Designing a nanobody against Lactococcus exodeoxyribonuclease VIII

The target is exodeoxyribonuclease VIII from Lactococcus, or possibly one domain of it. The site is a largely helical surface running from Tyr85 through the loop after it, together with a second nearby segment.

Target sequence: MDIIVDLETLGTDVDSTVIQIAASEFDITTGKLVGQPFNECVDLHYVPEIKASGSTLKFWLGHPENQKVIRDIVARGESARNSEYQLWNAFFVWLMEKSIECDGKLKLWGNGISFDNMIIKHHLGNDYVGNGRYNQVVKFWNERDARTLVDMYCRKAKISDRDFKNSIPNENKHDAMSDIIWEAKFLSAAYNGLDFKEKQDEEV

Starting nanobody, 113 residues: QVQLVESGGGLVQPGRSLRLSCAASGYTTSKFVMAWYRQAPGKQRELVASISSKGKTLYADSVKGRFTISRDNGKNTVYLQMNSLKPEDTAVYYCNVLIFDYWGQGTQVTVSS

Predicted structure:
Amino acid sequence: MDIIVDLETLGTDVDSTVIQIAASEFDITTGKLVGQPFNECVDLHYVPEIKASGSTLKFWLGHPENQKVIRDIVARGESARNSEYQLWNAFFVWLMEKSIECDGKLKLWGNGISFDNMIIKHHLGNDYVGNGRYNQVVKFWNERDARTLVDMYCRKAKISDRDFKNSIPNENKHDAMSDIIWEAKFLSAAYNGLDFKEKQDEEV
Amino acid sequence: QVQLVESGGGLVQPGRSLRLSCAASGYTTSKFVMAWYRQAPGKQRELVASISSKGKTLYADSVKGRFTISRDNGKNTVYLQMNSLKPEDTAVYYCNVLIFDYWGQGTQVTVSS
Repeated sequence: MDIIVDLETLGTDVDSTVIQIAASEFDITTGKLVGQPFNECVDLHYVPEIKASGSTLKFWLGHPENQKVIRDIVARGESARNSEYQLWNAFFVWLMEKSIECDGKLKLWGNGISFDNMIIKHHLGNDYVGNGRYNQVVKFWNERDARTLVDMYCRKAKISDRDFKNSIPNENKHDAMSDIIWEAKFLSAAYNGLDFKEKQDEEV
Repeated sequence: QVQLVESGGGLVQPGRSLRLSCAASGYTTSKFVMAWYRQAPGKQRELVASISSKGKTLYADSVKGRFTISRDNGKNTVYLQMNSLKPEDTAVYYCNVLIFDYWGQGTQVTVSS
């Protein structure tokens, strides 16, 4: 089972405050999300200690479109009244149900694993339940990096990663739910583009 | 007001069986993932078995084929059938709703010759 995840954060460190989590099962051959997605935002009022970086705050504040996205994320978190604990616990429960469905063979795709998966591991993988909760739902050999697949395709196609990703529309960029829809599509495009051509394709 | 009570532990010889029960009170558990954890002396608590809201099960490799998790929603109870017990299964066993704050006191299982 392939799961795509995206995080929106106030910083880039593993302990940075996460303001939105979006995740879904997806079909890499079609680029479509499958089943019920996870899409939850935190109420910043209930975050006991906000951890942010200047560069990430400048990113959110530096462009009108990014300002609109973060305002919507914050408003949804306030409406849901999700504490930081409630957000991460709900995400763990969702991942556990998916892991059970696939007999513990859940593949978690991050963009990339040094950001998304590391931040998730920090919030789930510490020992406040006795063993790292991340290890209960995702085995380390089942981590997947979207950047690796994109790089493999883009080298073969002789296109930059940026130009390839930008060729696929993202309707609400930097909203995590819109981002996983976009990521599932470009991963599928990269995956199918790595198929060896048949004689009629004429591709070199 | 929300309580989980584990029972059915004891001292048994290797190769024998035990059935653990976890009775929940103060809420209905049928819509939640339920799990059994165990903690041996000097070790961290580990996941043993889980059962989804839809009744699908997952086991740790160390117990797969020997242990069976089940639920009776009518009794608001989760069970762990432990067959072919080994000395390595010696631990305090805890049930958990996948809500962090709902842990019972546990039940001791001791497997010794």

Both chains are numbered sequentially, without an antibody scheme. All structures and outcomes here are computed; none comes from a measured affinity.

At the start, the binder's Val33 in CDR1 and Ser52, Lys56 and Leu58 in CDR2 surround target Ile100. Its Leu98 in CDR3 rests on target Phe92 and Met96, and framework Tyr37 and Leu47 meet target Gln136. Every mutation is in the binder, and each round is made from and compared with the best design so far.

Round 1. Does L98M, in CDR3, strengthen predicted binding?

Result: No, predicted binding gets weaker. Leu98 lies against target Phe92 and Met96, whereas the methionine variant has no reliable modelled position on the target. Both side chains are hydrophobic, so the patch may prefer leucine's compact branch to a flexible chain. Leu98 stays.

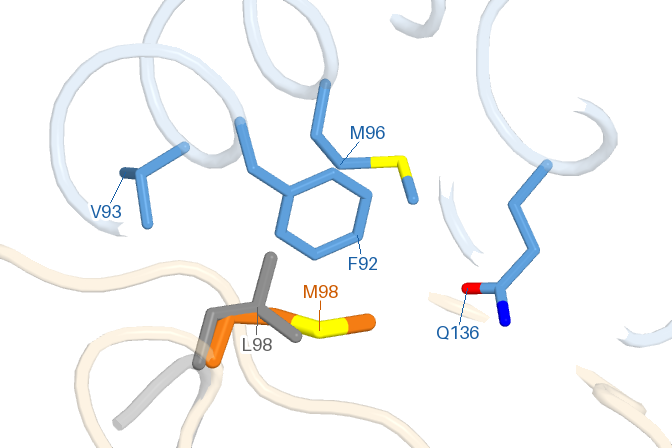
L98M beside target Phe92, Val93, Met96 and Gln136, with the old side chain gray, the new one orange and target residues blue. Throughout, dashed lines are the polar contacts of just the one model drawn; the discussion ignores those that don't recur across predictions.

Round 2. Do V33K in CDR1 and L58T in CDR2 together sacrifice predicted binding strength?

Result: Yes, a great deal of predicted strength is lost. Val33 touches target Glu97 and Ile100, and Leu58 covers target Ile100, Asp103 and Gly104. The variant cannot be placed with confidence. Swapping both hydrophobic neighbors of Ile100 for charged or polar ones plausibly spoils the packing, though neither mutation can be singled out. Both are dropped.

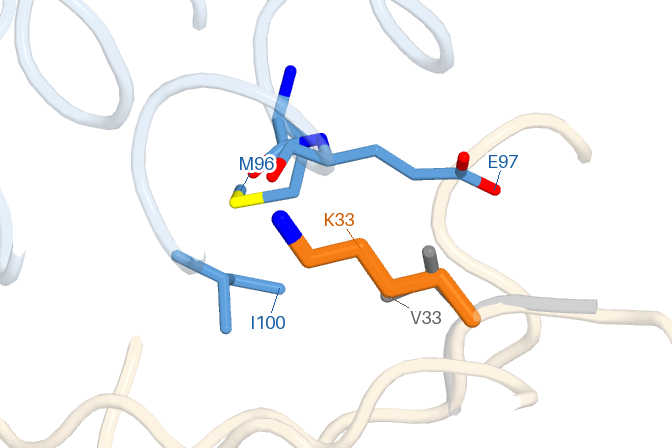
V33K, laid onto the earlier design's pose, with target Met96, Glu97 and Ile100.

Round 3. Does L58V alone make a better or a worse binder in the model?

Result: A much worse one, as predicted. No dependable binding arrangement emerges. Valine is hydrophobic but a carbon shorter, and probably cannot span target Ile100, Asp103 and Gly104 as leucine does. Leu58 stays.

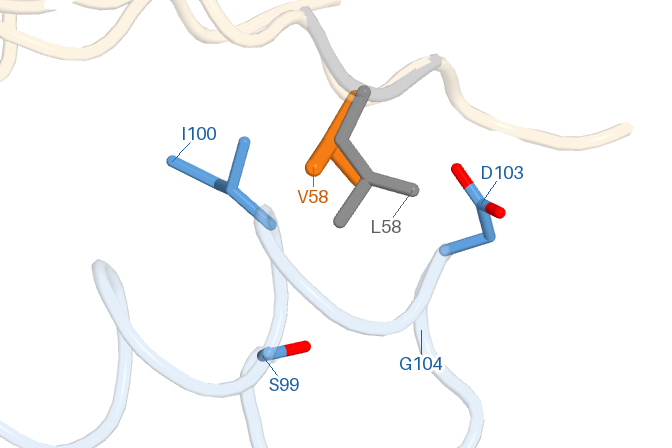
L58V, laid onto the earlier design's pose, with target Ser99, Ile100, Asp103 and Gly104.

Round 4. Should the pairing of K56A in CDR2 and L98S in CDR3 be avoided?

Result: Yes, predicted binding drops sharply, and the modelled complex becomes uncertain. Lys56 lies along target Ile100 and Glu101, hydrogen-bonds to the Glu101 backbone and forms a salt bridge with target Asp103. Alanine lacks that reach and charge, while serine offers little to target Phe92 and Met96. Either loss could be responsible, and neither mutation is kept.

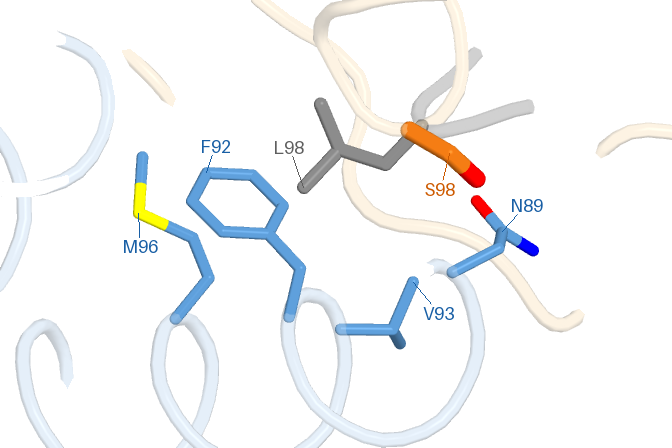
L98S with target Asn89, Phe92, Val93 and Met96.

Round 5. Does V33I strengthen predicted binding?

Result: Yes, predicted binding strengthens. Isoleucine keeps valine's contacts with target Glu97 and Ile100 and also reaches target Met96. Its extra carbon appears to fill spare room against the helix. V33I joins the best design so far.

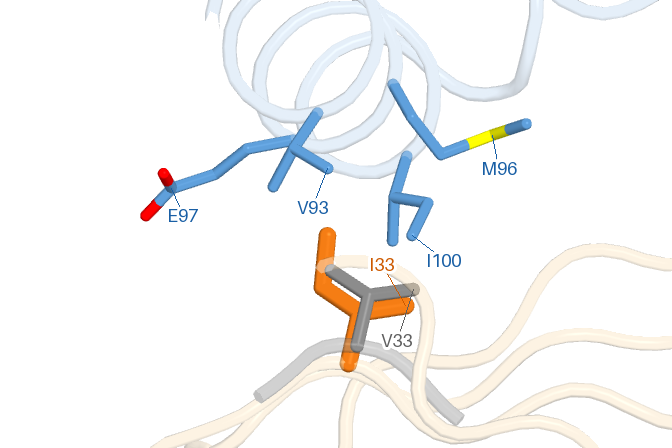
V33I with target Val93, Met96, Glu97 and Ile100.

Round 6. Does I33F sacrifice predicted binding strength?

Result: Yes, the predicted loss is large. Ile33 fits against target Met96, Glu97 and Ile100, but with phenylalanine the model finds no convincing fit. The space that accepts one more carbon is probably too tight for a rigid ring. Ile33 stays.

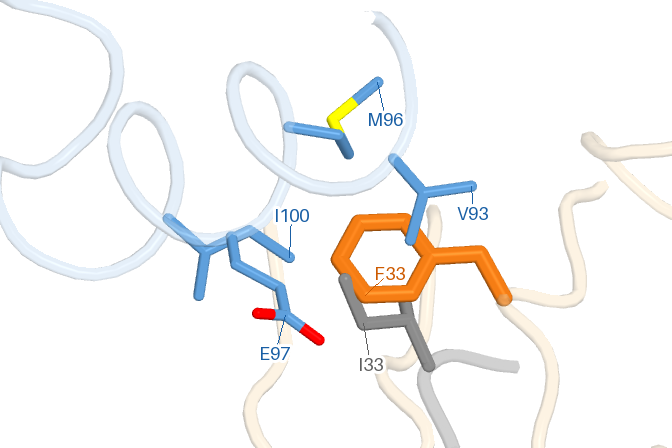
I33F with target Val93, Met96, Glu97 and Ile100.

Round 7. Is the binder expected to be better or worse with D101V in CDR3?

Result: Worse, by prediction. Binder Asp101 only grazes target Tyr85, Asn89 and Tyr128, and valine settles against Tyr85 alone. These neighbors all carry hydrogen-bonding groups, so a polar residue may suit the spot better than a hydrophobic one. The mutation is discarded.

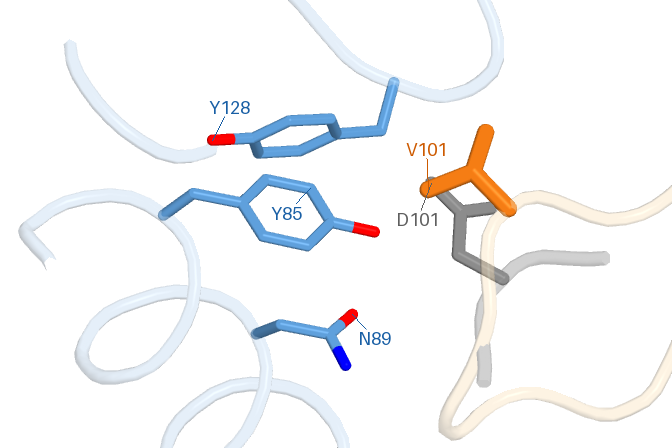
D101V with target Tyr85, Asn89 and Tyr128.

Round 8. Should I99Q, in CDR3, be avoided?

Result: No, it boosts predicted binding. Both residues touch target Val93 and hydrogen-bond to target Asn89 through their own backbone, so the contacts do not explain the gain. Glutamine may simply tolerate partial exposure to water better. I99Q is carried forward.

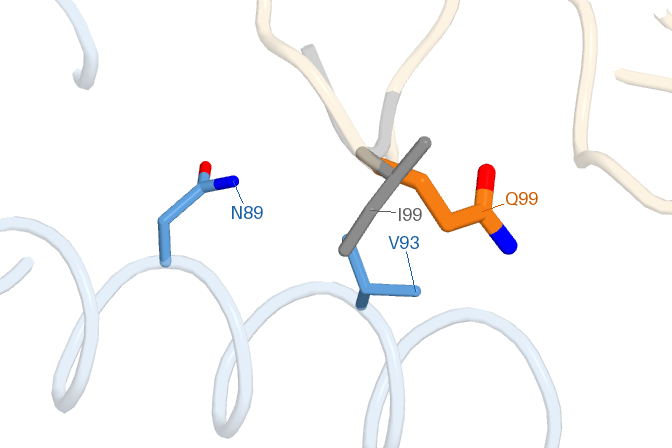
I99Q with target Asn89 and Val93.

Round 9. Does T29I, in CDR1, strengthen predicted binding?

Result: No, predicted binding stays about the same. Neither threonine nor isoleucine makes lasting contact with the target, so the added hydrophobic surface presumably has nothing to meet. Thr29 stays.

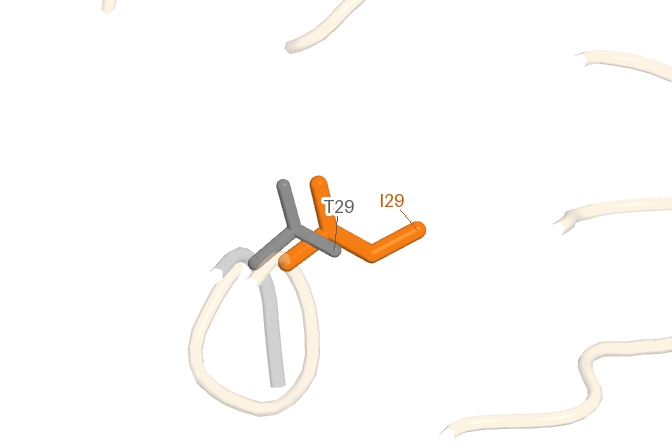
T29I, with no target residue close enough to be drawn.

Round 10. Does S52N, in CDR2, sacrifice predicted binding strength?

Result: No, predicted strength improves. Ser52 touches only target Ile100. Asparagine keeps that contact, leans on target Glu97 and hydrogen-bonds to it, while binder Leu58 picks up target Ser99. The longer side chain seems to bring a hydrogen-bond donor within reach of the glutamate. S52N is adopted.

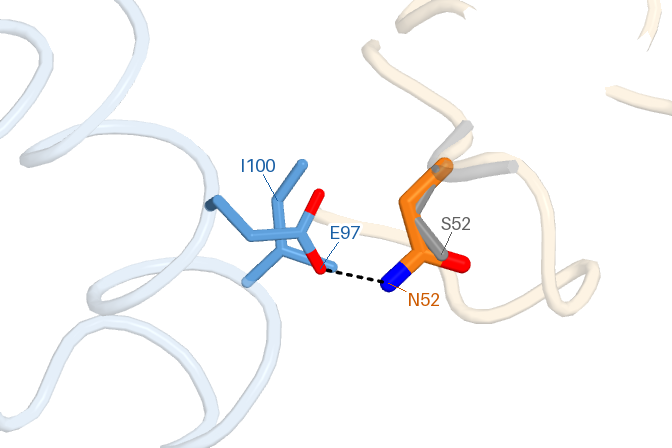
S52N with target Glu97 and Ile100.

Round 11. Do I33K in CDR1 and Q99W in CDR3 together give a better or a worse predicted binder?

Result: A far worse one in the model, with no trustworthy placement. Lysine puts a charge where Ile33 meets target Met96 and Ile100, and nearby target Glu97 does not appear to rescue it. Tryptophan may crowd target Val93 or disturb the backbone bond from Gln99 to target Asn89. The effects cannot be separated, and both mutations are dropped.

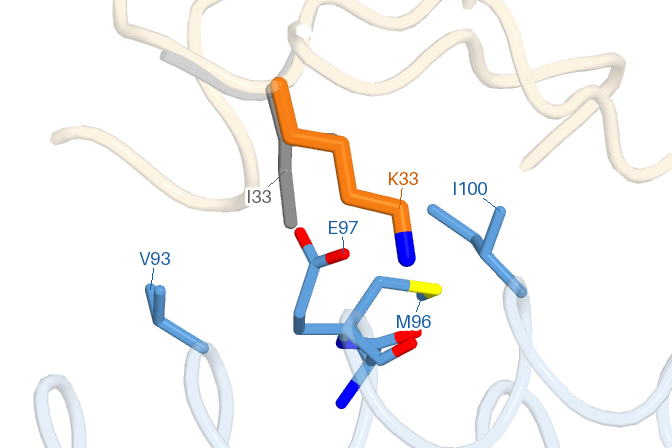
I33K, laid onto the earlier design's pose, with target Val93, Met96, Glu97 and Ile100.

Round 12. Should N52Q be avoided?

Result: Yes, predicted binding falls steeply, and the binder's position becomes doubtful. Glutamine has the same amide as asparagine, one carbon farther out. It probably overshoots the hydrogen bond to target Glu97 or crowds target Ile100. Asn52 stays.

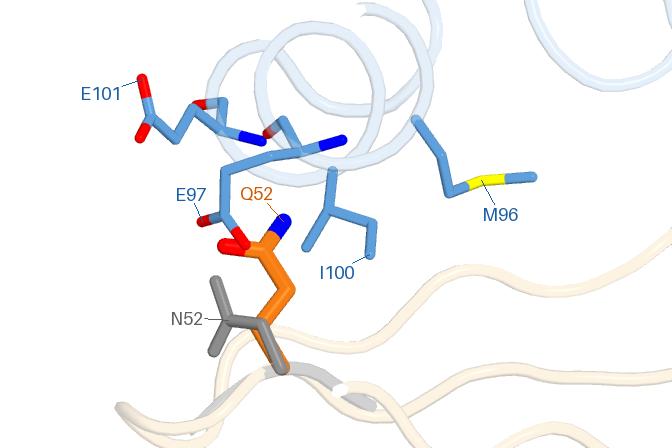
N52Q, laid onto the earlier design's pose, with target Met96, Glu97, Ile100 and Glu101.

Round 13. Does L58V strengthen predicted binding in the current design?

Result: No, predicted binding gets much weaker. Valine keeps target Ile100 and Asp103 but loses target Ser99 and Gly104. This supports the inference from round 3 that the position needs leucine's reach. Leu58 is retained.

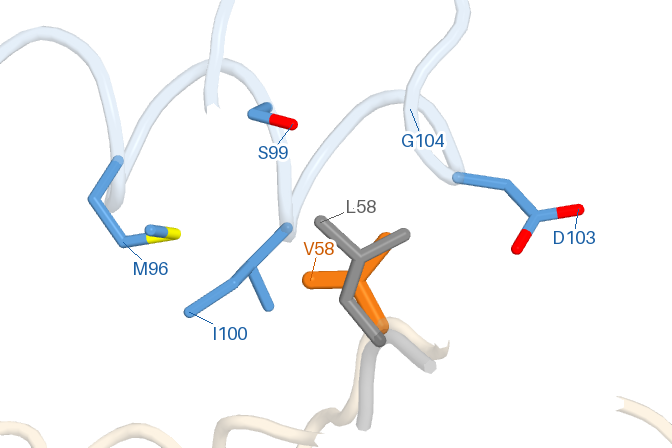
L58V with target Met96, Ser99, Ile100, Asp103 and Gly104.

Round 14. Do T57A in CDR2 and D101N in CDR3 together sacrifice predicted binding strength?

Result: No, predicted strength rises. Binder position 57 only brushes target Ile100, before and after. Binder Asp101 by now hydrogen-bonds to target Tyr85, and asparagine keeps that bond without the charge. Elsewhere, the backbone of binder Leu98 gains a hydrogen bond to target Asn89. CDR3 may be better seated, but neither mutation alone can be credited. Both are carried forward.

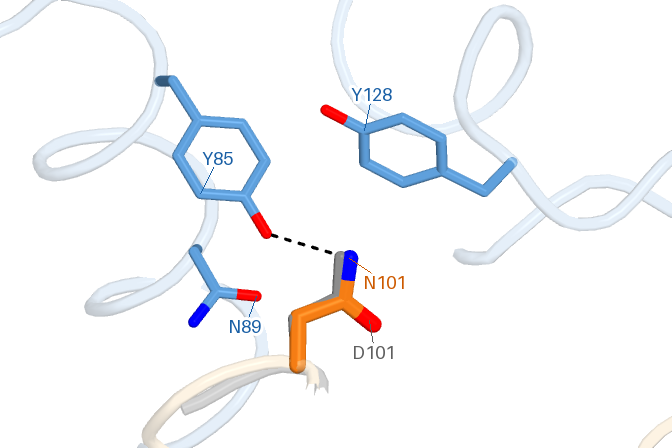
D101N with target Tyr85, Asn89 and Tyr128.

Round 15. Is the binder expected to be better or worse with L58D?

Result: Much worse, by prediction. Leu58 contacts target Ser99, Ile100 and Asp103, whereas aspartate retains only Ile100. It offers less hydrophobic surface, and its negative charge is likely repelled by Asp103. The mutation is discarded.

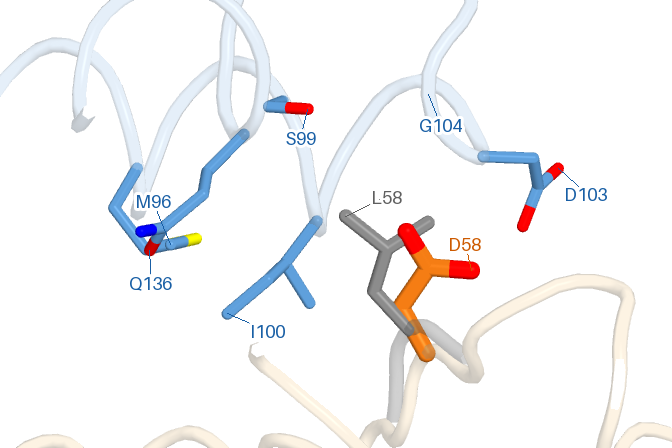
L58D with target Met96, Ser99, Ile100, Asp103 and Gly104.

The best design overall comes from round 14 and carries V33I, S52N, T57A, I99Q and D101N. It is predicted to bind far better than the start, with a confidently modelled interface.

Final sequence: QVQLVESGGGLVQPGRSLRLSCAASGYTTSKFIMAWYRQAPGKQRELVASINSKGKALYADSVKGRFTISRDNGKNTVYLQMNSLKPEDTAVYYCNVLQFNYWGQGTQVTVSS

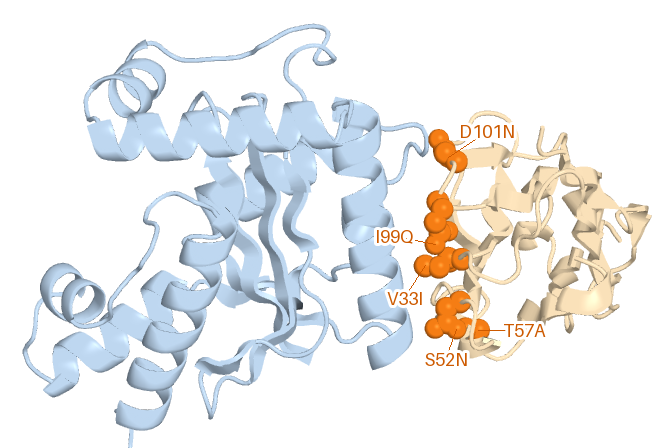
The whole final complex, with the target pale blue, the binder pale orange and the side chains that differ from the start as orange spheres.

Against this target, the predictions favor closely sized side chains around target Met96, Glu97 and Ile100: isoleucine at binder position 33, asparagine at 52 to bond with Glu97, and leucine at 58 to reach toward the loop. Binder Lys56 supplies a salt bridge to target Asp103, although its contribution is never tested alone.

In CDR3, they favor Leu98 against target Phe92 and Met96, and Gln99 beside target Val93, with both backbones bonded to target Asn89. Binder position 101 appears to want a polar partner for target Tyr85. Framework Tyr37 and Leu47 hold target Gln136, and Gln44 touches target Gly130, but none of these is varied.

The predictions argue against phenylalanine at binder position 33, glutamine at 52, a shorter or acidic residue at 58, methionine at 98 and valine at 101. Lysine at 33, alanine at 56, threonine at 58, serine at 98 and tryptophan at 99 are suspect, but appear only in pairs. Even among chemically similar residues, one carbon more or less can decide the predicted outcome.